A nanobody against a HicA family toxin

A lone tryptophan sits on a helix of our target, a HicA family toxin from a type II toxin-antitoxin system. The site it belongs to is mostly helical, mixing aliphatic, small polar and basic side chains.

Here is the target: MKVPRNISGNDLISYLISIGFQKVRQTGSHVRLELVVHGELFGITVPLHDPLKVGTLSNIIKDVAQKTGKDWMKIIEEL

And here is our starting nanobody: EVQLVESGGGLVQPGGSLRLSCAASGFTFSDYHMSWVRQAPGKGLEWIGTIATFGFYQYNPSLKSLVTISRDNSKNTLYLQMNSLRAEDTATYYCAADKDADDPSDIDGMDYWGQGTTVTVSS

I number each chain sequentially, without an antibody numbering scheme. Every structure and outcome here comes from computed predictions of the interface, and none is measured. Each mutant is made from the best design so far, which I call the working design.

1. We begin in the binder's CDR2 with F56E. The starting design has no reliable placement on the target, so Phe56 has no assignable contacts. In this mutant, predicted binding is diminished. Its placement is uncertain too, though losing an aromatic surface for a charge is a plausible cost.

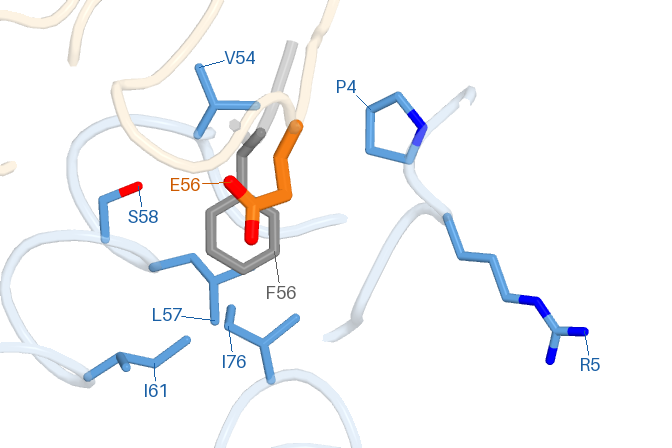
F56E is shown with the old side chain gray, the new one orange, and target residues including Val54, Leu57 and Ile61 blue. These views use one predicted model apiece and draw its polar contacts as dashes; a bond that most other predictions lack is treated as absent in the text.

2. A52V+F54V puts valine at two CDR2 positions whose partners we cannot yet name. According to the prediction, the pair makes the binder worse at holding the target. No trustworthy complex emerges to tell us whether enlarging one side chain or shrinking the other is responsible.

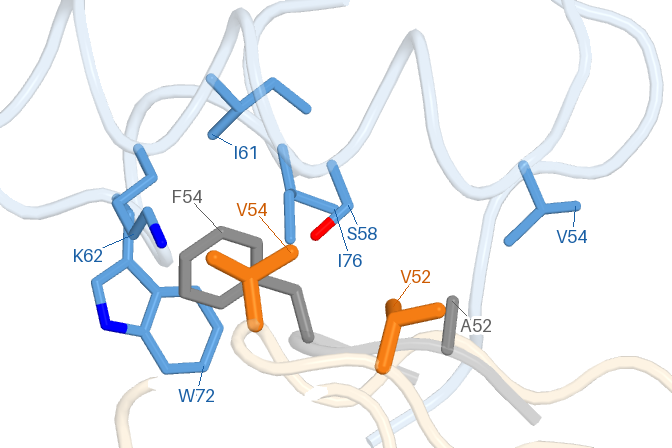
A52V+F54V appears with target residues including Val54, Ile61 and Trp72.

3. T53K+P104L adds a charge to CDR2 and removes a proline from CDR3, again with the old contacts unknown. If tested, it should come out behind the working design. The binder's position stays unresolved, so contacts offer no explanation.

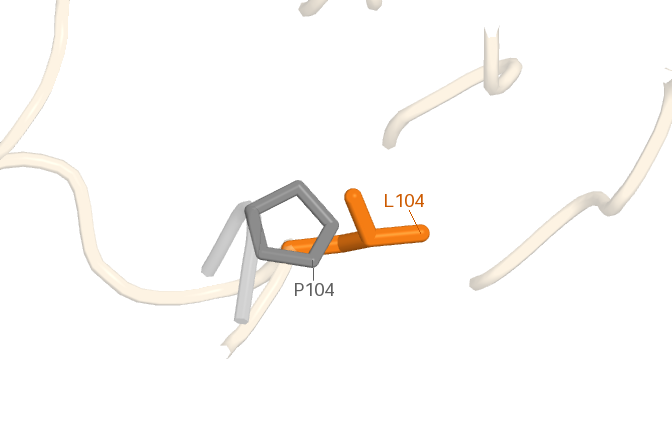
P104L is shown with the old binder laid onto the new pose and no target residue near enough to draw.

4. F54Y+A101Q adds a hydroxyl in CDR2 and an amide in CDR3, at positions without established partners. Predicted binding is roughly preserved. There is still no dependable pose, and we keep the starting design.

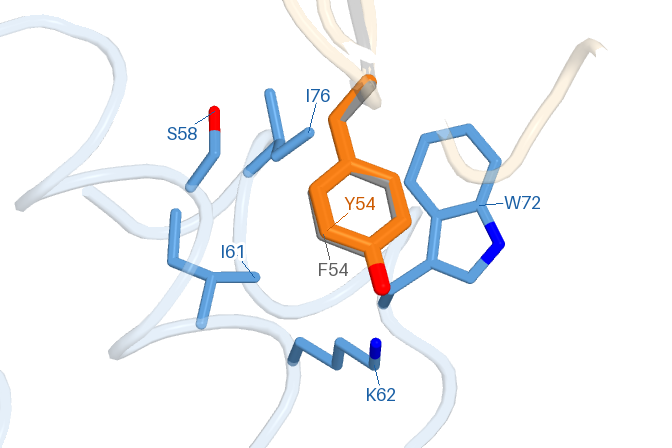
F54Y appears with target Ser58, Ile61, Lys62, Trp72 and Ile76.

5. Q58E+A101G changes a CDR2 glutamine and that same CDR3 alanine, neither with known contacts. The prediction makes this binder better at holding the target, and a credible pose appears. Binder Glu58 rests against target Val54 and hydrogen-bonds to its backbone, while the backbone of binder Gly101 bonds to target Asn59. The acid may suit this basic site and glycine may let the loop settle, but we cannot divide the credit. Both replacements carry forward.

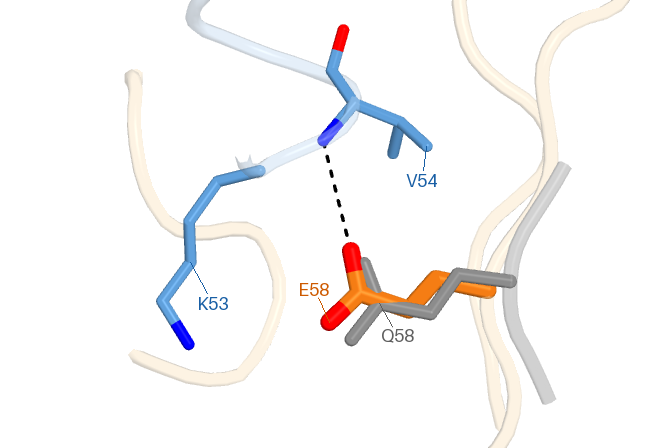
Q58E appears with target Lys53 and Val54.

6. Now take A52Y+D102E. Binder Ala52 lies against target Val54. In CDR3, Asp102 pairs its backbone with those of target Gly55 and Thr56, leans on Thr56 and hydrogen-bonds to Asn59. If tested, this mutant should fall far behind the working design. The pose becomes unreliable, perhaps because tyrosine crowds an alanine-sized space, though the longer acid could contribute.

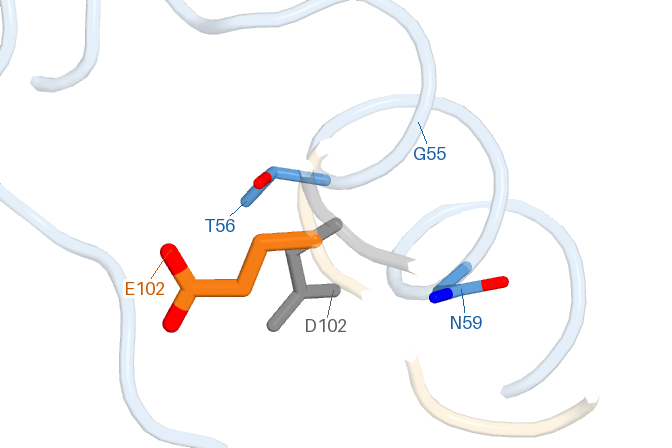
D102E appears with target Gly55, Thr56 and Asn59.

7. D103Y replaces a CDR3 aspartate that sits against target Lys53. Predicted binding is diminished, and the binder loses its defined placement. A reasonable inference is that the lysine prefers a compact acidic neighbour to a bulky ring.

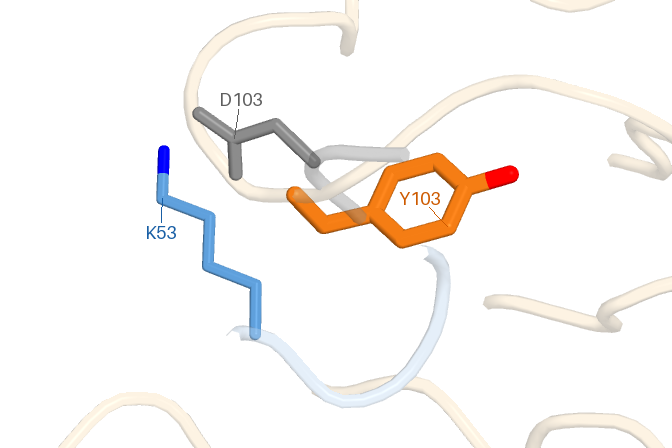
D103Y appears with target Lys53.

8. D103E changes the same aspartate beside target Lys53, keeping its charge. According to the prediction, it makes the binder far worse at holding the target. No pose is secure enough to inspect, but charge alone seems insufficient: one extra methylene matters in this background.

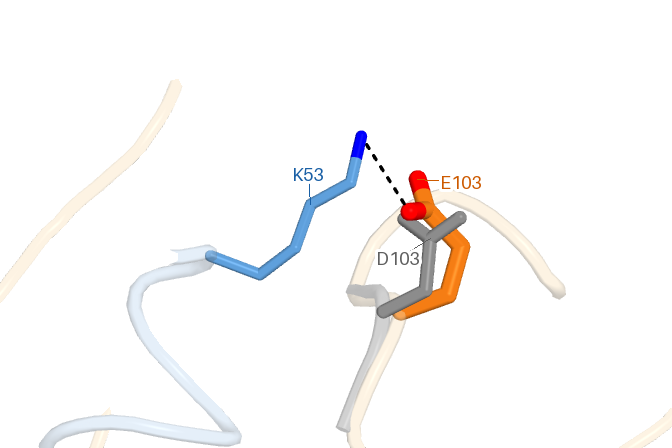
D103E appears with target Lys53.

9. Consider H33D+T53L. In CDR1, His33 contacts target Gly55 and hydrogen-bonds to Asn59, while the backbone of binder Thr53 bonds to target Ser58. If tested, the pair should come out ahead of the working design. Leu53 now lies against target Ser58 and Lys62, whereas Asp33 only grazes target Gly55 and Ser58. Binder Asp100 gains a salt bridge to target Lys62. Binder Asp102 trades its packing on target Thr56 and its bond to Asn59 for a hydrogen bond to Thr56, and binder Tyr57 loses a backbone bond to target Arg5. Leucine's packing and the salt bridge may outweigh the losses. We keep both replacements.

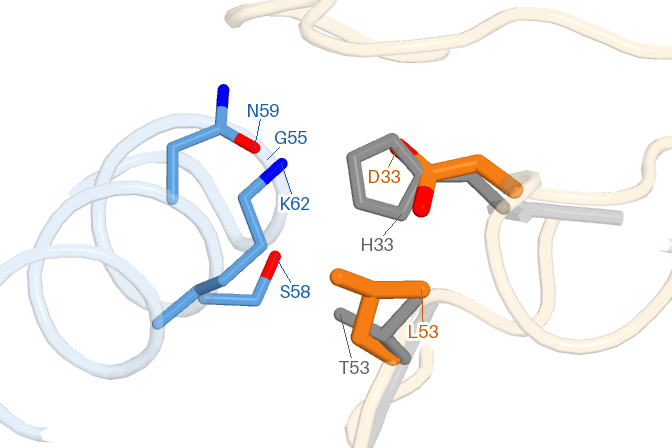
H33D+T53L appears with target Gly55, Ser58, Asn59 and Lys62.

10. D33H returns histidine to the position where aspartate skims target Gly55 and Ser58. Predicted binding is enhanced. His33 recovers its hydrogen bond to target Asn59, probably through its longer reach, while binder Phe56 and Asp102 settle against target Ser58 and Thr56, respectively. This becomes the working design. It differs from mutant 5 only by T53L, so we can credit leucine with the advance over that design.

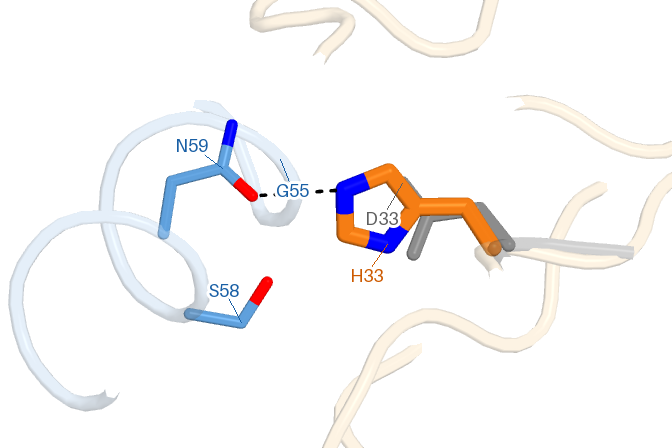
D33H appears with target Gly55, Ser58 and Asn59.

11. G55F+E58I alters binder Gly55, which brushes target Val3, and binder Glu58, which packs and hydrogen-bonds at target Val54. The prediction makes this binder far worse at holding the target, with no convincing pose. Isoleucine's side chain cannot hydrogen-bond, and phenylalanine may strain a loop shaped around glycine. Either could be responsible.

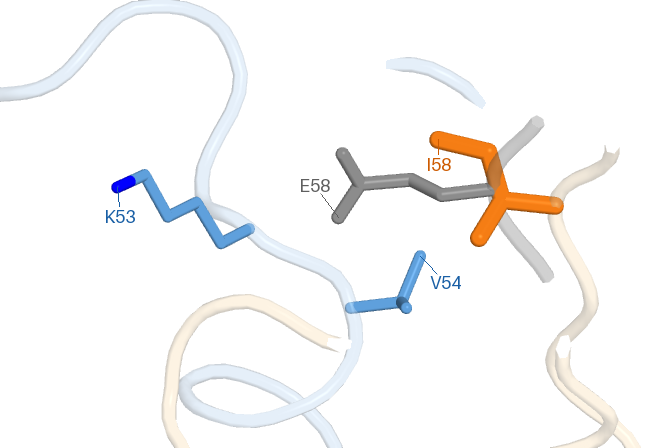
E58I appears with target Lys53 and Val54.

12. H33F+L53E replaces the histidine bonded to target Asn59 and the leucine against target Ser58 and Lys62. If tested, it should finish far behind the working design. We can no longer place the binder. The likely costs are histidine's hydrogen bond and leucine's nonpolar surface, and offering the lysine an acid does not rescue the pair.

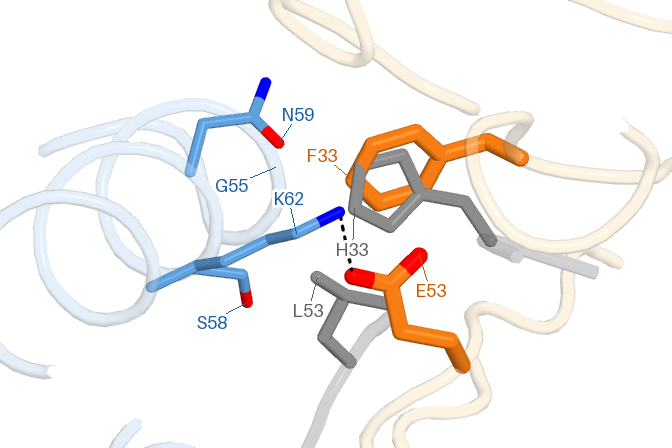
H33F+L53E appears with target Gly55, Ser58, Asn59 and Lys62.

13. K99D+D103E acts on CDR3, where Lys99 just reaches target Asn59 and Lys62, and Asp103 now packs and forms a salt bridge with target Lys53. Predicted binding is diminished. Glu103 keeps the bridge without the packing. The Asp99 backbone bonds to target Asn59, but binder Asp100 and Gly101 lose their backbone bonds to it, and binder Glu58 loses its packing against target Val54. The loop seems to shift into a poorer fit.

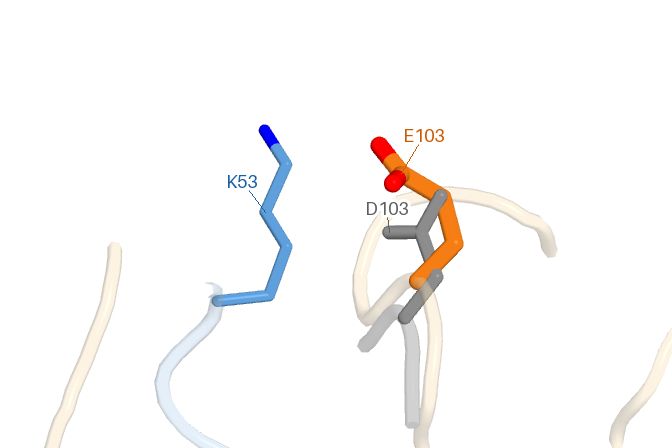
D103E is drawn with the target's Lys53.

14. G55L+Y57Q changes the binder glycine near target Val3 and the tyrosine that lies against target Arg5 and hydrogen-bonds to it. According to the prediction, the binder becomes far worse at holding the target. Leu55 only brushes target Val3, and Gln57 scarcely meets target Arg5 and Val54. Binder Leu53 slips off target Lys62, and binder Gly101 loses its bond to target Asn59. Losing either the ring or glycine's flexibility could disturb the wider interface.

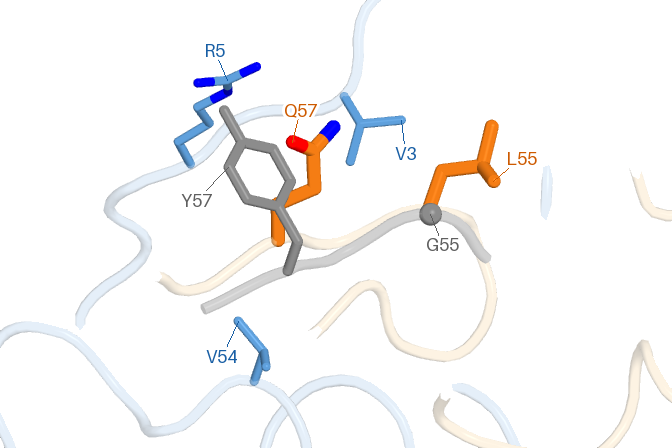
G55L+Y57Q appears with target Val3, Arg5 and Val54.

15. L53I+F56L exchanges hydrophobic side chains in CDR2. Leu53 contacts target Ser58 and Lys62, while Phe56 sits among target Val3, Pro4, Val54, Leu57, Ser58, Ile61 and Ile76. If tested, this mutant should trail the working design. Ile53 keeps the same partners, but Leu56 misses target Ile61. Binder Ala52 and Phe54 also lose packing against target Val54 and Ser58, respectively. Leucine may underfill the pocket, although its effect is not isolated.

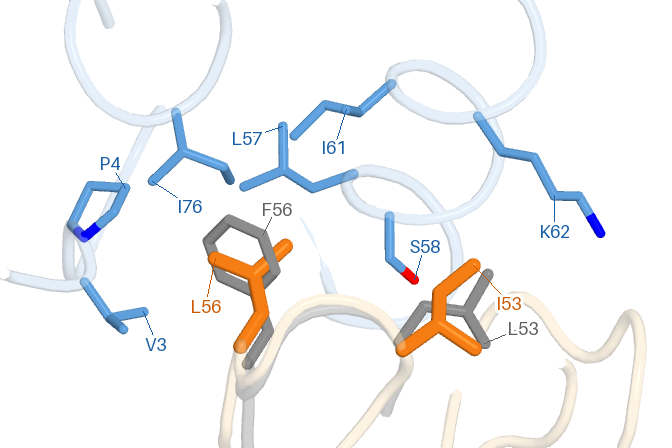
L53I+F56L appears with target residues including Leu57, Ser58, Ile61 and Lys62.

16. G55L+D102H replaces the glycine beside target Val3 and the aspartate that leans on target Thr56 and pairs backbones with target Gly55 and Thr56. Predicted binding is greatly diminished. Yet His102 keeps the backbone bonds and hydrogen-bonds to target Thr56, and Leu55 still grazes target Val3, so contacts do not explain the drop. Every mutant replacing binder Gly55 fares badly, suggesting a structural role, but each carries another replacement.

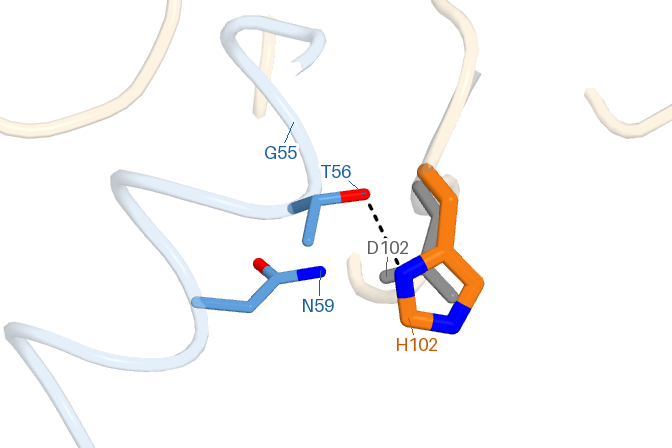
D102H appears with target Gly55, Thr56 and Asn59.

17. D102G removes that aspartate's side chain, which rests on target Thr56. According to the prediction, the binder is about as good at holding the target as before. Gly102 loses the packing but retains the backbone bonds to target Gly55 and Thr56, suggesting that the main chain does the work here. The working design stays unchanged.

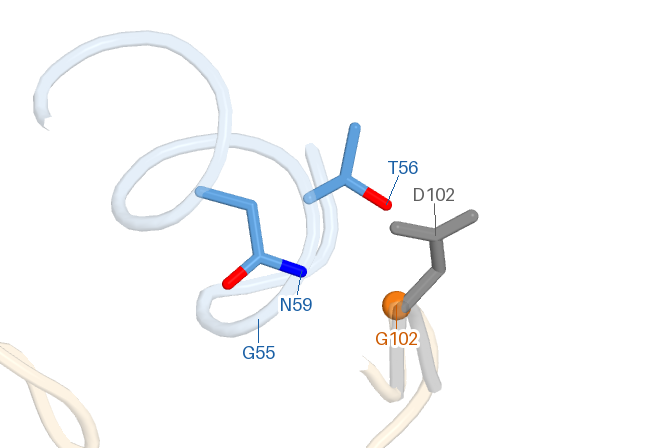
D102G appears with target Gly55, Thr56 and Asn59.

The best design overall is mutant 10, which carries T53L+Q58E+A101G. It is predicted to bind far better than the start, with moderate confidence in its modelled interface.

Here is its sequence: EVQLVESGGGLVQPGGSLRLSCAASGFTFSDYHMSWVRQAPGKGLEWIGTIALFGFYEYNPSLKSLVTISRDNSKNTLYLQMNSLRAEDTATYYCAADKDGDDPSDIDGMDYWGQGTTVTVSS

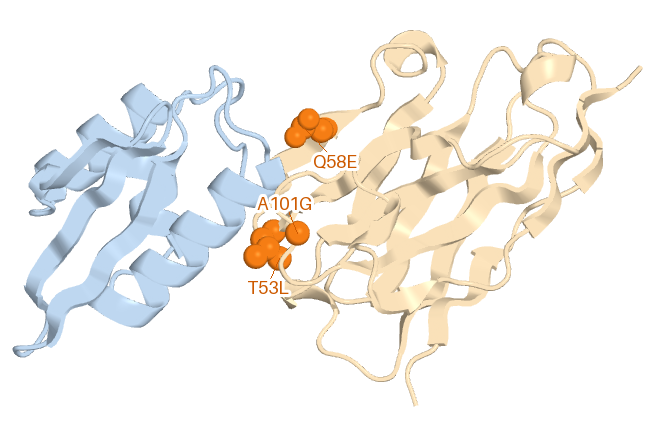
The whole final complex shows the target in pale blue, the binder in pale orange, and side chains that differ from the start as orange spheres.

So what does this target want? The predictions favor a hydrophobic CDR2. Binder Phe56 fills the patch around target Val54, Leu57 and Ile61, while binder Phe54 reaches target Ile61, Ile76 and our opening tryptophan, Trp72. Around those rings, the favored binder has Leu53 against target Ser58 and Lys62, Tyr57 along target Arg5, and a small Ala52 and a hydrogen-bonding Glu58 at target Val54.

In the other loops, the predictions favor polar contacts. Binder His33 and the backbones of Asp100 and Gly101 bond to target Asn59, and the short acids Asp100 and Asp103 meet target Lys62 and Lys53, respectively. Binder position 102 seems to contribute mainly backbone, accepting aspartate or glycine.

They argue against lengthening or enlarging binder Asp103. More tentatively, because those replacements come in pairs, they also argue against bulk at binder positions 52 and 55, charge at 53, and giving up the aromatic rings at 54, 56 and 57.